Researcher: The target is a MoaB/Mog domain-containing protein from unclassified Thermoplasmatales, possibly just one domain of it: MDNDDSGRGIVNAIREKGHRVSGYQIVDDNVDDIKRAVMAGLESSDAVIITGGTGITSRDVTIEAVRSIADFEMTGFSHVFALISFQRIGASAIMSRSTAFIVGRKPVFCLPGSPAGSMLAVSELILDQIDHIHHELGR

The starting nanobody, numbered sequentially along the chain: DVQLQASGGGSVQAGGSLRLSCVASQNISDFAALGWYRQVPGSQRERVALIIGELLMYAGSVEGRFTISRDNAKNSIYLQMNNLKPEDSAVYYCRAVDEQIYWGQGTQVTVSS

This is the structural model for those sequences.
Amino acid sequence: MDNDDSGRGIVNAIREKGHRVSGYQIVDDNVDDIKRAVMAGLESSDAVIITGGTGITSRDVTIEAVRSIADFEMTGFSHVFALISFQRIGASAIMSRSTAFIVGRKPVFCLPGSPAGSMLAVSELILDQIDHIHHELGR
Amino acid sequence: DVQLQASGGGSVQAGGSLRLSCVASQNISDFAALGWYRQVPGSQRERVALIIGELLMYAGSVEGRFTISRDNAKNSIYLQMNNLKPEDSAVYYCRAVDEQIYWGQGTQVTVSS
Repeated sequence: MDNDDSGRGIVNAIREKGHRVSGYQIVDDNVDDIKRAVMAGLESSDAVIITGGTGITSRDVTIEAVRSIADFEMTGFSHVFALISFQRIGASAIMSRSTAFIVGRKPVFCLPGSPAGSMLAVSELILDQIDHIHHELGR
Repeated sequence: DVQLQASGGGSVQAGGSLRLSCVASQNISDFAALGWYRQVPGSQRERVALIIGELLMYAGSVEGRFTISRDNAKNSIYLQMNNLKPEDSAVYYCRAVDEQIYWGQGTQVTVSS
């Protein structure tokens, strides 16, 4: 709901790099709702980006939701994102569980709710490597 | 609403140096990432140098020759380019990232052999 500006920034960045945005959805902090939204997005897209729900509070359930349907986690994504997040916010980076998963040979990226944090992942990691990721998954 | 104005490009012979400047219309201290990219016609923009906090990163092809820096008081970032080679010829763009990505207009660098 209040992520319209950060979501718009991400959509703009994706389109500027030459990719297509096939859907945009806001869901409640609910495991079942998140799972359904991810599965629907994967039916119509080659990748899904989620912002929010990656912290350490009881309401932060995005990681649990996506892990329950994932084939495996891209733990390297988590490690590199923590590294660049540390440069921005120092030790506070330990409060984020942001990572990426592979679901049915498609990546699902779980990013922080903050606009600067999610854009950092998109601009420096996702858009930089997404073609390589898809190439590897198609082998 | 962020404006980035890049300057300092020009023509130089191989082995020479140039310093690029980029002035932002607002305080650069709070951007998540600052960097320089370059583009040869017909290709995508490629990363040359990046600042995230205290982390400085460079493309392998320019490491040891280029230095990125910033001056928060002048709202500026710089790219010092030494030992330039013909393959460094491109349009150079500064970039800043917060909740959006912002690009400068670009400045042409031409290195002749």

Modeller: Every structure and outcome here comes from computational prediction, with nothing measured in a lab.

Researcher: Would ordering Gly53 to Leu with Ile101 to Ala give me a better binder than I have now?

Modeller: No, a far worse one is predicted, with no reliable pose. In the baseline, Gly53 in CDR2 grazes the target's Gln87, while Ile101 in CDR3 rests against its Ala13, Met119 and Ser123. Alanine would remove much of that nonpolar packing, and leucine adds bulk where there was no side chain. Either could be responsible.

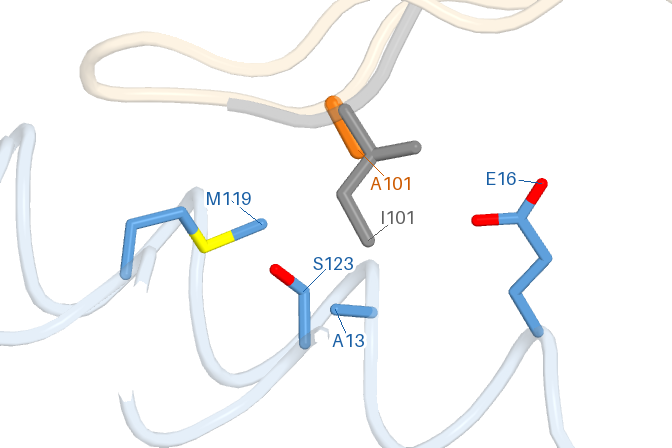
Ile101 to Ala near the target's Ala13, Glu16, Met119 and Ser123, with the old side chain gray, the new one orange and target residues blue. Each close-up shows one of several predicted models, with close polar atoms joined by dashes; the text counts only contacts that most of the models share.

Researcher: Does Asp98 to Glu with Ile101 to Lys hurt or help binding?

Modeller: It hurts badly in the prediction, leaving no dependable pose. Asp98 in CDR3 only skims the target's Pro115, Ala116 and Met119, and glutamate keeps its charge. Lysine puts a charge into the largely nonpolar site that Ile101 occupies, which seems the likelier problem, though the edits aren't separated.

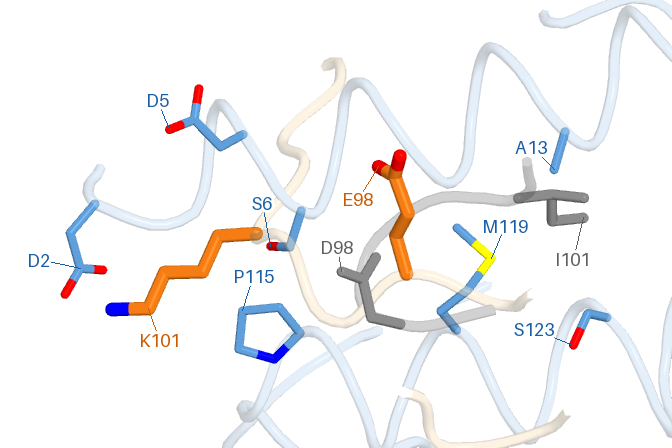
Ile101 to Lys and Asp98 to Glu, laid onto the baseline pose near the target's Asp5, Ala13, Pro115, Met119 and Ser123.

Researcher: What verdict would you give Val97 to Thr with Asp98 to Val?

Modeller: Neutral; predicted binding is about flat, so the baseline stays. In CDR3, Val97 lies against the target's Met119 and Ser123. Threonine has a similar shape, keeps the Met119 contact and hydrogen bonds to Ser123. Val98 remains as peripheral as the aspartate was.

Elsewhere, the binder's Ala32 and Ile52 reach the target's Leu120, and its Gln100 meets Gly9. However, the target's Gln87 loses its contact with Ile52 and its hydrogen bonds to the backbone of binder residues 54 and 55. The gains and losses may cancel.

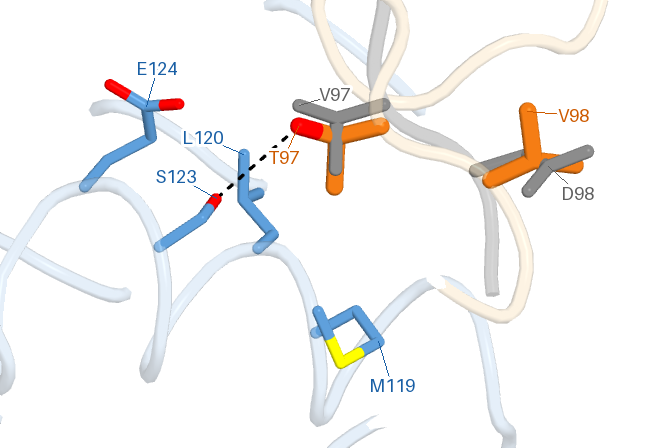
Val97 to Thr and Asp98 to Val beside the target's Met119, Leu120, Ser123 and Glu124.

Researcher: Would Asp98 to Gly with Gln100 to Phe give me a better binder?

Modeller: Yes, a better binder is predicted, and this variant becomes the baseline. Gln100 in CDR3 only brushes the target's Gly9 and Met119, whereas phenylalanine lies against Arg8, Gly9 and Asn12. A helix face with glycine leaves room for a flat ring. Gly98 still makes little contact.

The gains at the target's Leu120 and losses at Gln87 match those of the previous, neutral variant. That makes the ring an appealing explanation, although glycine could also help the loop settle.

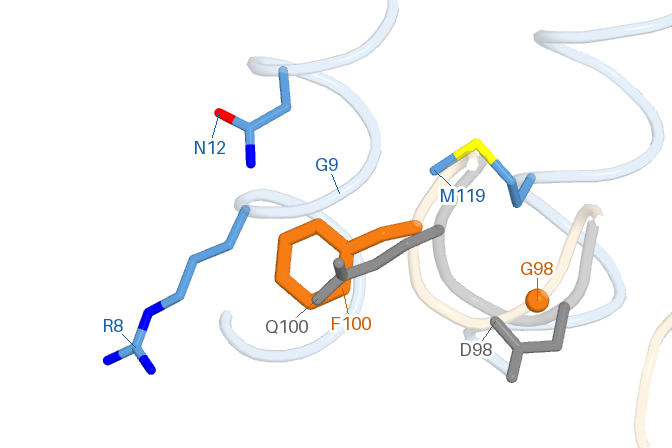
Gln100 to Phe and Asp98 to Gly with the target's Arg8, Gly9, Asn12 and Met119.

Researcher: Do Ile52 to Pro, Gly53 to Tyr, Leu55 to Tyr and Gly98 to Phe together hurt or help?

Modeller: They are predicted to hurt severely, and no convincing pose emerges. In CDR2, Ile52 contacts the target's Ile84 and Leu120, Gly53 skims Gln87 and Arg88, and Leu55 leans on Gln87. Proline restricts the backbone, and both glycines give way to large rings. Distorted loops are plausible, but I can't single out an edit.

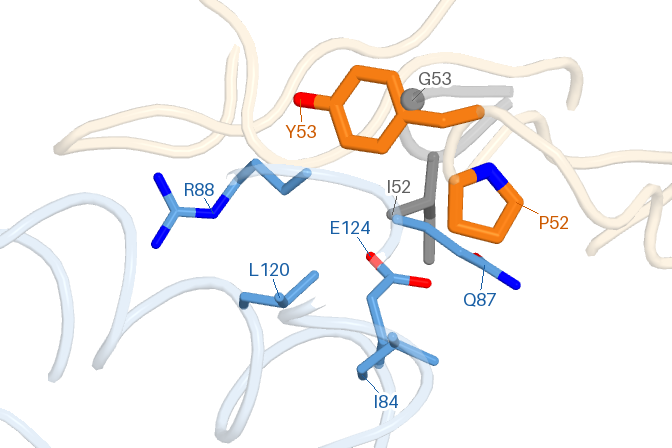
Ile52 to Pro and Gly53 to Tyr near the target's Ile84, Gln87, Arg88, Leu120 and Glu124.

Researcher: What is your verdict on Gly53 to Ala with Val97 to Ile?

Modeller: Unfavourable; predicted binding goes down. Ala53 now presses on the target's Gln87, and Ile97 keeps Met119 but trades Ser123 for Glu124. The binder's Leu50 also reaches Glu124, while its Ile52 loses Leu120. Each edit adds just one carbon, perhaps enough to nudge the binder off that hydrophobic contact.

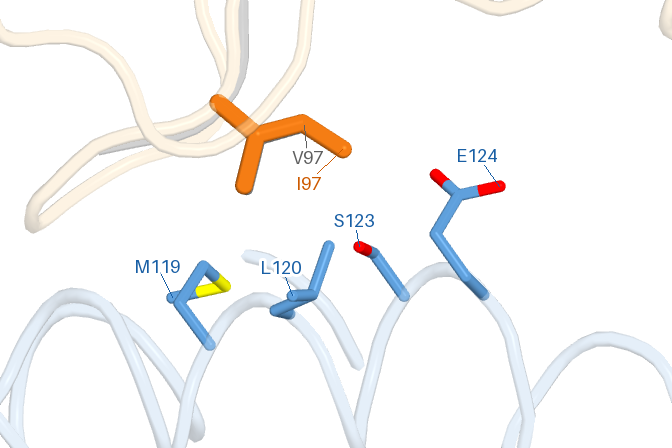
Val97 to Ile beside the target's Met119, Leu120, Ser123 and Glu124.

Researcher: Would ordering Ala32 to Asp with Glu99 to Arg improve on the baseline?

Modeller: No, the variant is predicted to be much worse and finds no trustworthy pose. Ala32 in CDR1 sits against the target's Arg88 and Leu120, and Glu99 in CDR3 against Pro115. Aspartate might seem a partner for Arg88, but burying its charge beside leucine could cost more than it returns. Arg99 also lengthens the side chain and reverses its charge, so the blame is uncertain.

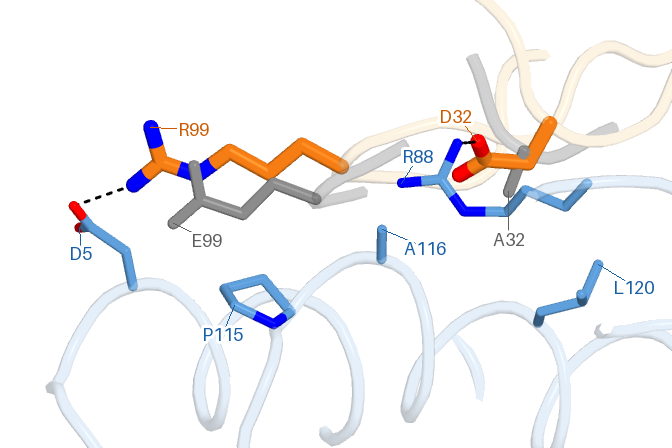
Ala32 to Asp and Glu99 to Arg with the target's Asp5, Arg88, Pro115, Ala116 and Leu120.

Researcher: Say whether Gly53 to Asp with Glu99 to Trp hurts or helps.

Modeller: It hurts greatly in the prediction, with no credible placement on the target. Tryptophan may be too bulky where Glu99 meets the target's Pro115. Aspartate replaces a glycine that lies near the target's Gln87 and Arg88. Every variant replacing Gly53 has fared worse, suggesting that CDR2 needs its small size or backbone freedom, though other edits always came along.

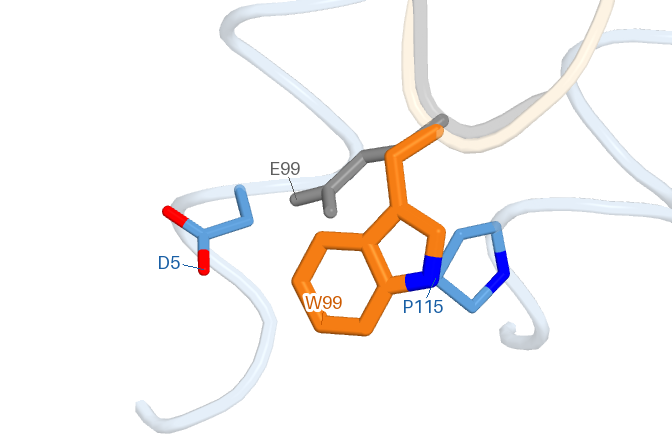
Glu99 to Trp near the target's Asp5 and Pro115.

Researcher: How would you judge Leu55 to Asp, Val97 to Phe, Gly98 to Ile and Ile101 to Val together?

Modeller: Very unfavourable; predicted binding falls sharply and the pose becomes unreliable. Asp55 puts a charge where leucine met the target's Gln87. The other edits reshape the stretch of CDR3 covering the target's Met119 and Ser123, enlarging residues 97 and 98 and shortening 101. They stay hydrophobic, so shape may matter there, but Asp55 could also explain the loss.

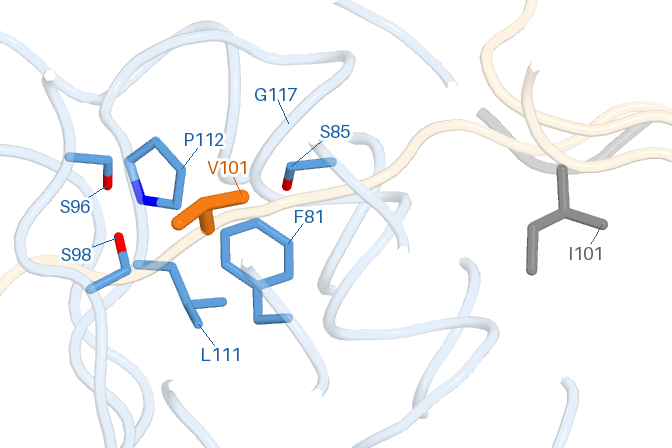
Ile101 to Val, laid onto the baseline pose, with target residues including Phe81, Leu111, Pro112 and Gly117.

Researcher: Would Ile52 to Leu with Arg95 to Tyr give me a better binder?

Modeller: No, a far poorer one is expected, without a well-supported pose. Arg95 in CDR3 forms a salt bridge with the target's Glu124, which tyrosine cannot reproduce. That is my main suspect, although leucine's different branching could also disturb the fit of Ile52 against the target's Ile84 and Leu120.

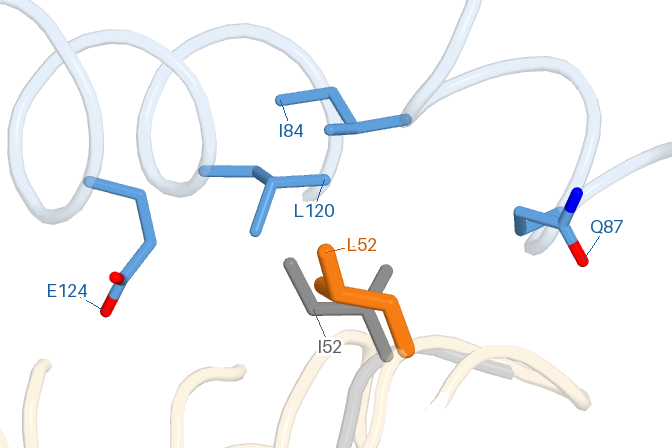
Ile52 to Leu near the target's Ile84, Gln87, Leu120 and Glu124.

Researcher: Does Val97 to Ser with Gly98 to Phe hurt or help?

Modeller: It hurts predicted binding. Ser97 gives up valine's packing against the target's Met119 and only grazes Ser123 and Glu124. Phe98 gains the target's Ala116, but the binder's Ala32 and Ile52 both lose Leu120. Threonine at 97 kept the Met119 contact, so serine may be too small. Alternatively, the new ring may prop the surfaces apart.

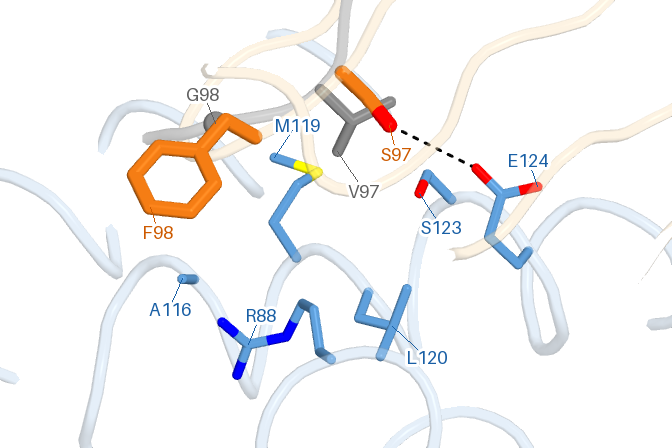
Val97 to Ser and Gly98 to Phe with the target's Arg88, Ala116, Met119, Leu120, Ser123 and Glu124.

Researcher: What verdict would you give Ala32 to Pro with Leu50 to Phe?

Modeller: Neutral; computed binding hardly moves, and neither edit is kept. Pro32 retains alanine's contacts with the target's Arg88 and Leu120 and adds Ala116. Phe50 in CDR2, like leucine, only brushes the target's Glu124. The binder's Ala33 and Ile52 gain Glu124, while its Glu99 leaves Pro115. Position 32 evidently accommodates a somewhat larger nonpolar residue.

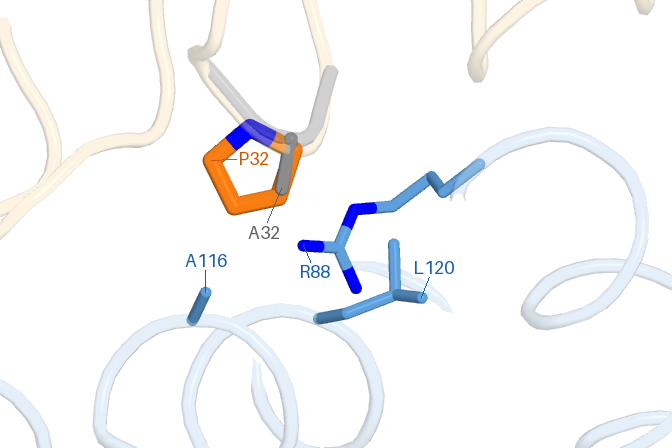
Ala32 to Pro beside the target's Arg88, Ala116 and Leu120.

Researcher: Would ordering Ala32 to Val with Glu54 to Lys get me a better binder?

Modeller: Yes, the prediction improves, and both edits enter the baseline. Val32 adds the target's Ala116 to Arg88 and Leu120. Glu54 in CDR2 scarcely reached the target's Gln87, whereas Lys54 makes a backbone-to-backbone hydrogen bond with it. The binder's Ala33 gains the target's Glu124, and its Glu99 loses Pro115.

The proline variant shared most of these changes without improving, so the hydrogen bond or valine's fit may be the difference. That bond doesn't use lysine's side chain, and the contacts show no role for its charge.

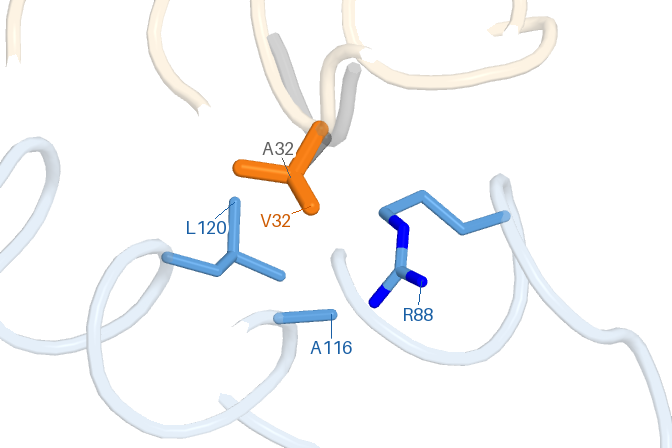
Ala32 to Val beside the target's Arg88, Ala116 and Leu120.

Researcher: Do Val32 to Arg and Ile101 to Arg together hurt or help?

Modeller: They hurt heavily in the prediction, and no reliable pose remains. Val32 nestles against the target's Arg88, Ala116 and Leu120, and Ile101 against Ala13 and Ser123. Both sites probably resist a long, charged side chain, and Arg32 would also face a like charge in the target's Arg88.

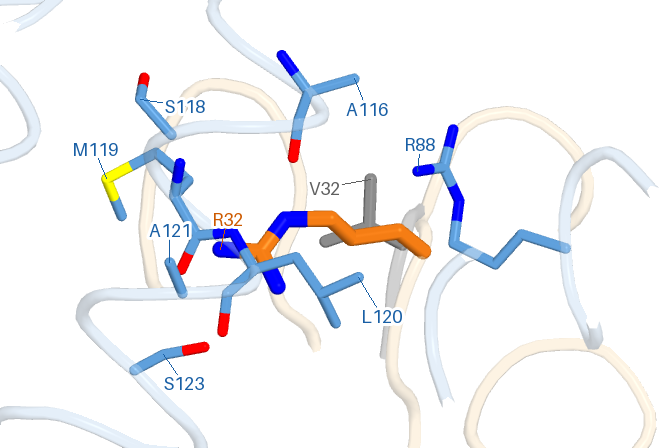
Val32 to Arg, laid onto the baseline pose near the target's Arg88, Ala116, Met119 and Leu120.

Researcher: What is your verdict on Ser29 to Asp, Ala33 to Thr, Glu99 to Met and Phe100 to Tyr together?

Modeller: Favourable; predicted binding goes up, and this becomes the baseline. In CDR1, Thr33 keeps alanine's contact with the target's Glu124 and adds a hydrogen bond to it. The binder's Leu50 also closes on Glu124. Glu99 sat beside the target's Asp5, a like charge, while methionine touches Asp5 without that repulsion and recovers Pro115.

Tyr100 keeps the target's Gly9 and Asn12 but loses Arg8, and residue 29 makes no consistent contact before or after. Thr33 and Met99 offer the clearest explanations, though neither is tested alone.

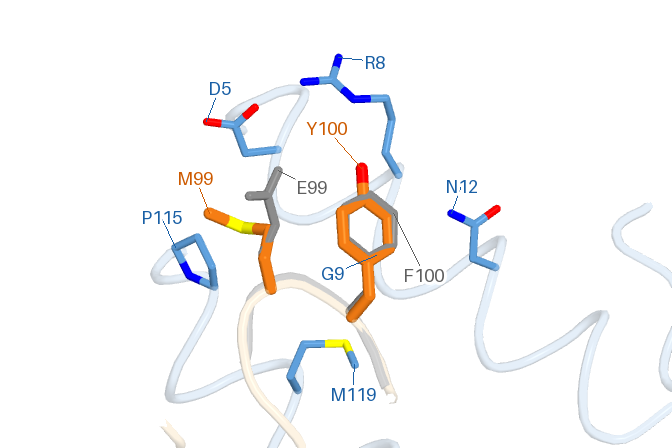
Phe100 to Tyr and Glu99 to Met with the target's Asp5, Arg8, Gly9, Asn12, Pro115 and Met119.

Researcher: Which design is best overall?

Modeller: That last variant, which carries Asp29, Val32, Thr33, Lys54, Gly98, Met99 and Tyr100. It is predicted to bind far better than the start, although its interface is modelled with only moderate confidence.

Its sequence is: DVQLQASGGGSVQAGGSLRLSCVASQNIDDFVTLGWYRQVPGSQRERVALIIGKLLMYAGSVEGRFTISRDNAKNSIYLQMNNLKPEDSAVYYCRAVGMYIYWGQGTQVTVSS

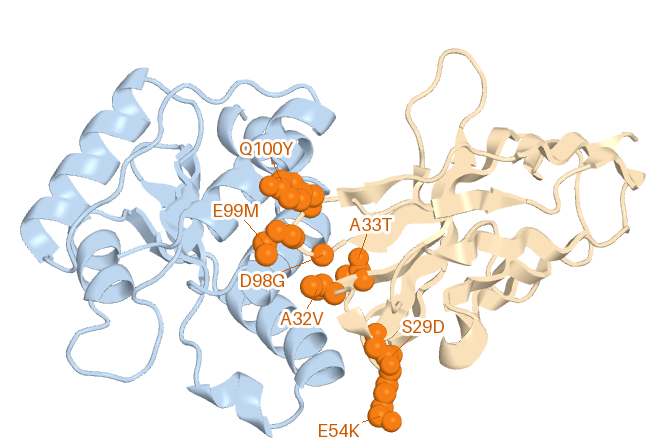
The whole final complex, with the target pale blue, the binder pale orange and side chains that differ from the start as orange spheres.

Researcher: So what does this target want from a binder?

Modeller: The predictions favour positive and polar partners around the target's Glu124. The binder's Arg95 and framework Arg47 form salt bridges to it, and Thr33 adds a hydrogen bond. Arg47 also pairs with the target's Asp128, while framework Trp103 hydrogen bonds to Glu16.

Nearby, they favour compact, branched, nonpolar side chains: Val32 and Ile52 over the target's Leu120, Val97 over Met119 and Ser123, and Ile101 against Ala13. At the edges, they favour an aromatic ring at binder position 100 over the target's Gly9 and Asn12, and a flexible, uncharged residue at 99 beside Asp5 and Pro115. CDR2 meets the target's Gln87 through Leu55 and the backbone of Lys54.

They argue against charges at binder positions 32 and 101, bulk at 98, much change in size at 97, and replacing Gly53, Arg95 or Ile101. Since every variant combines edits, these preferences remain inferences.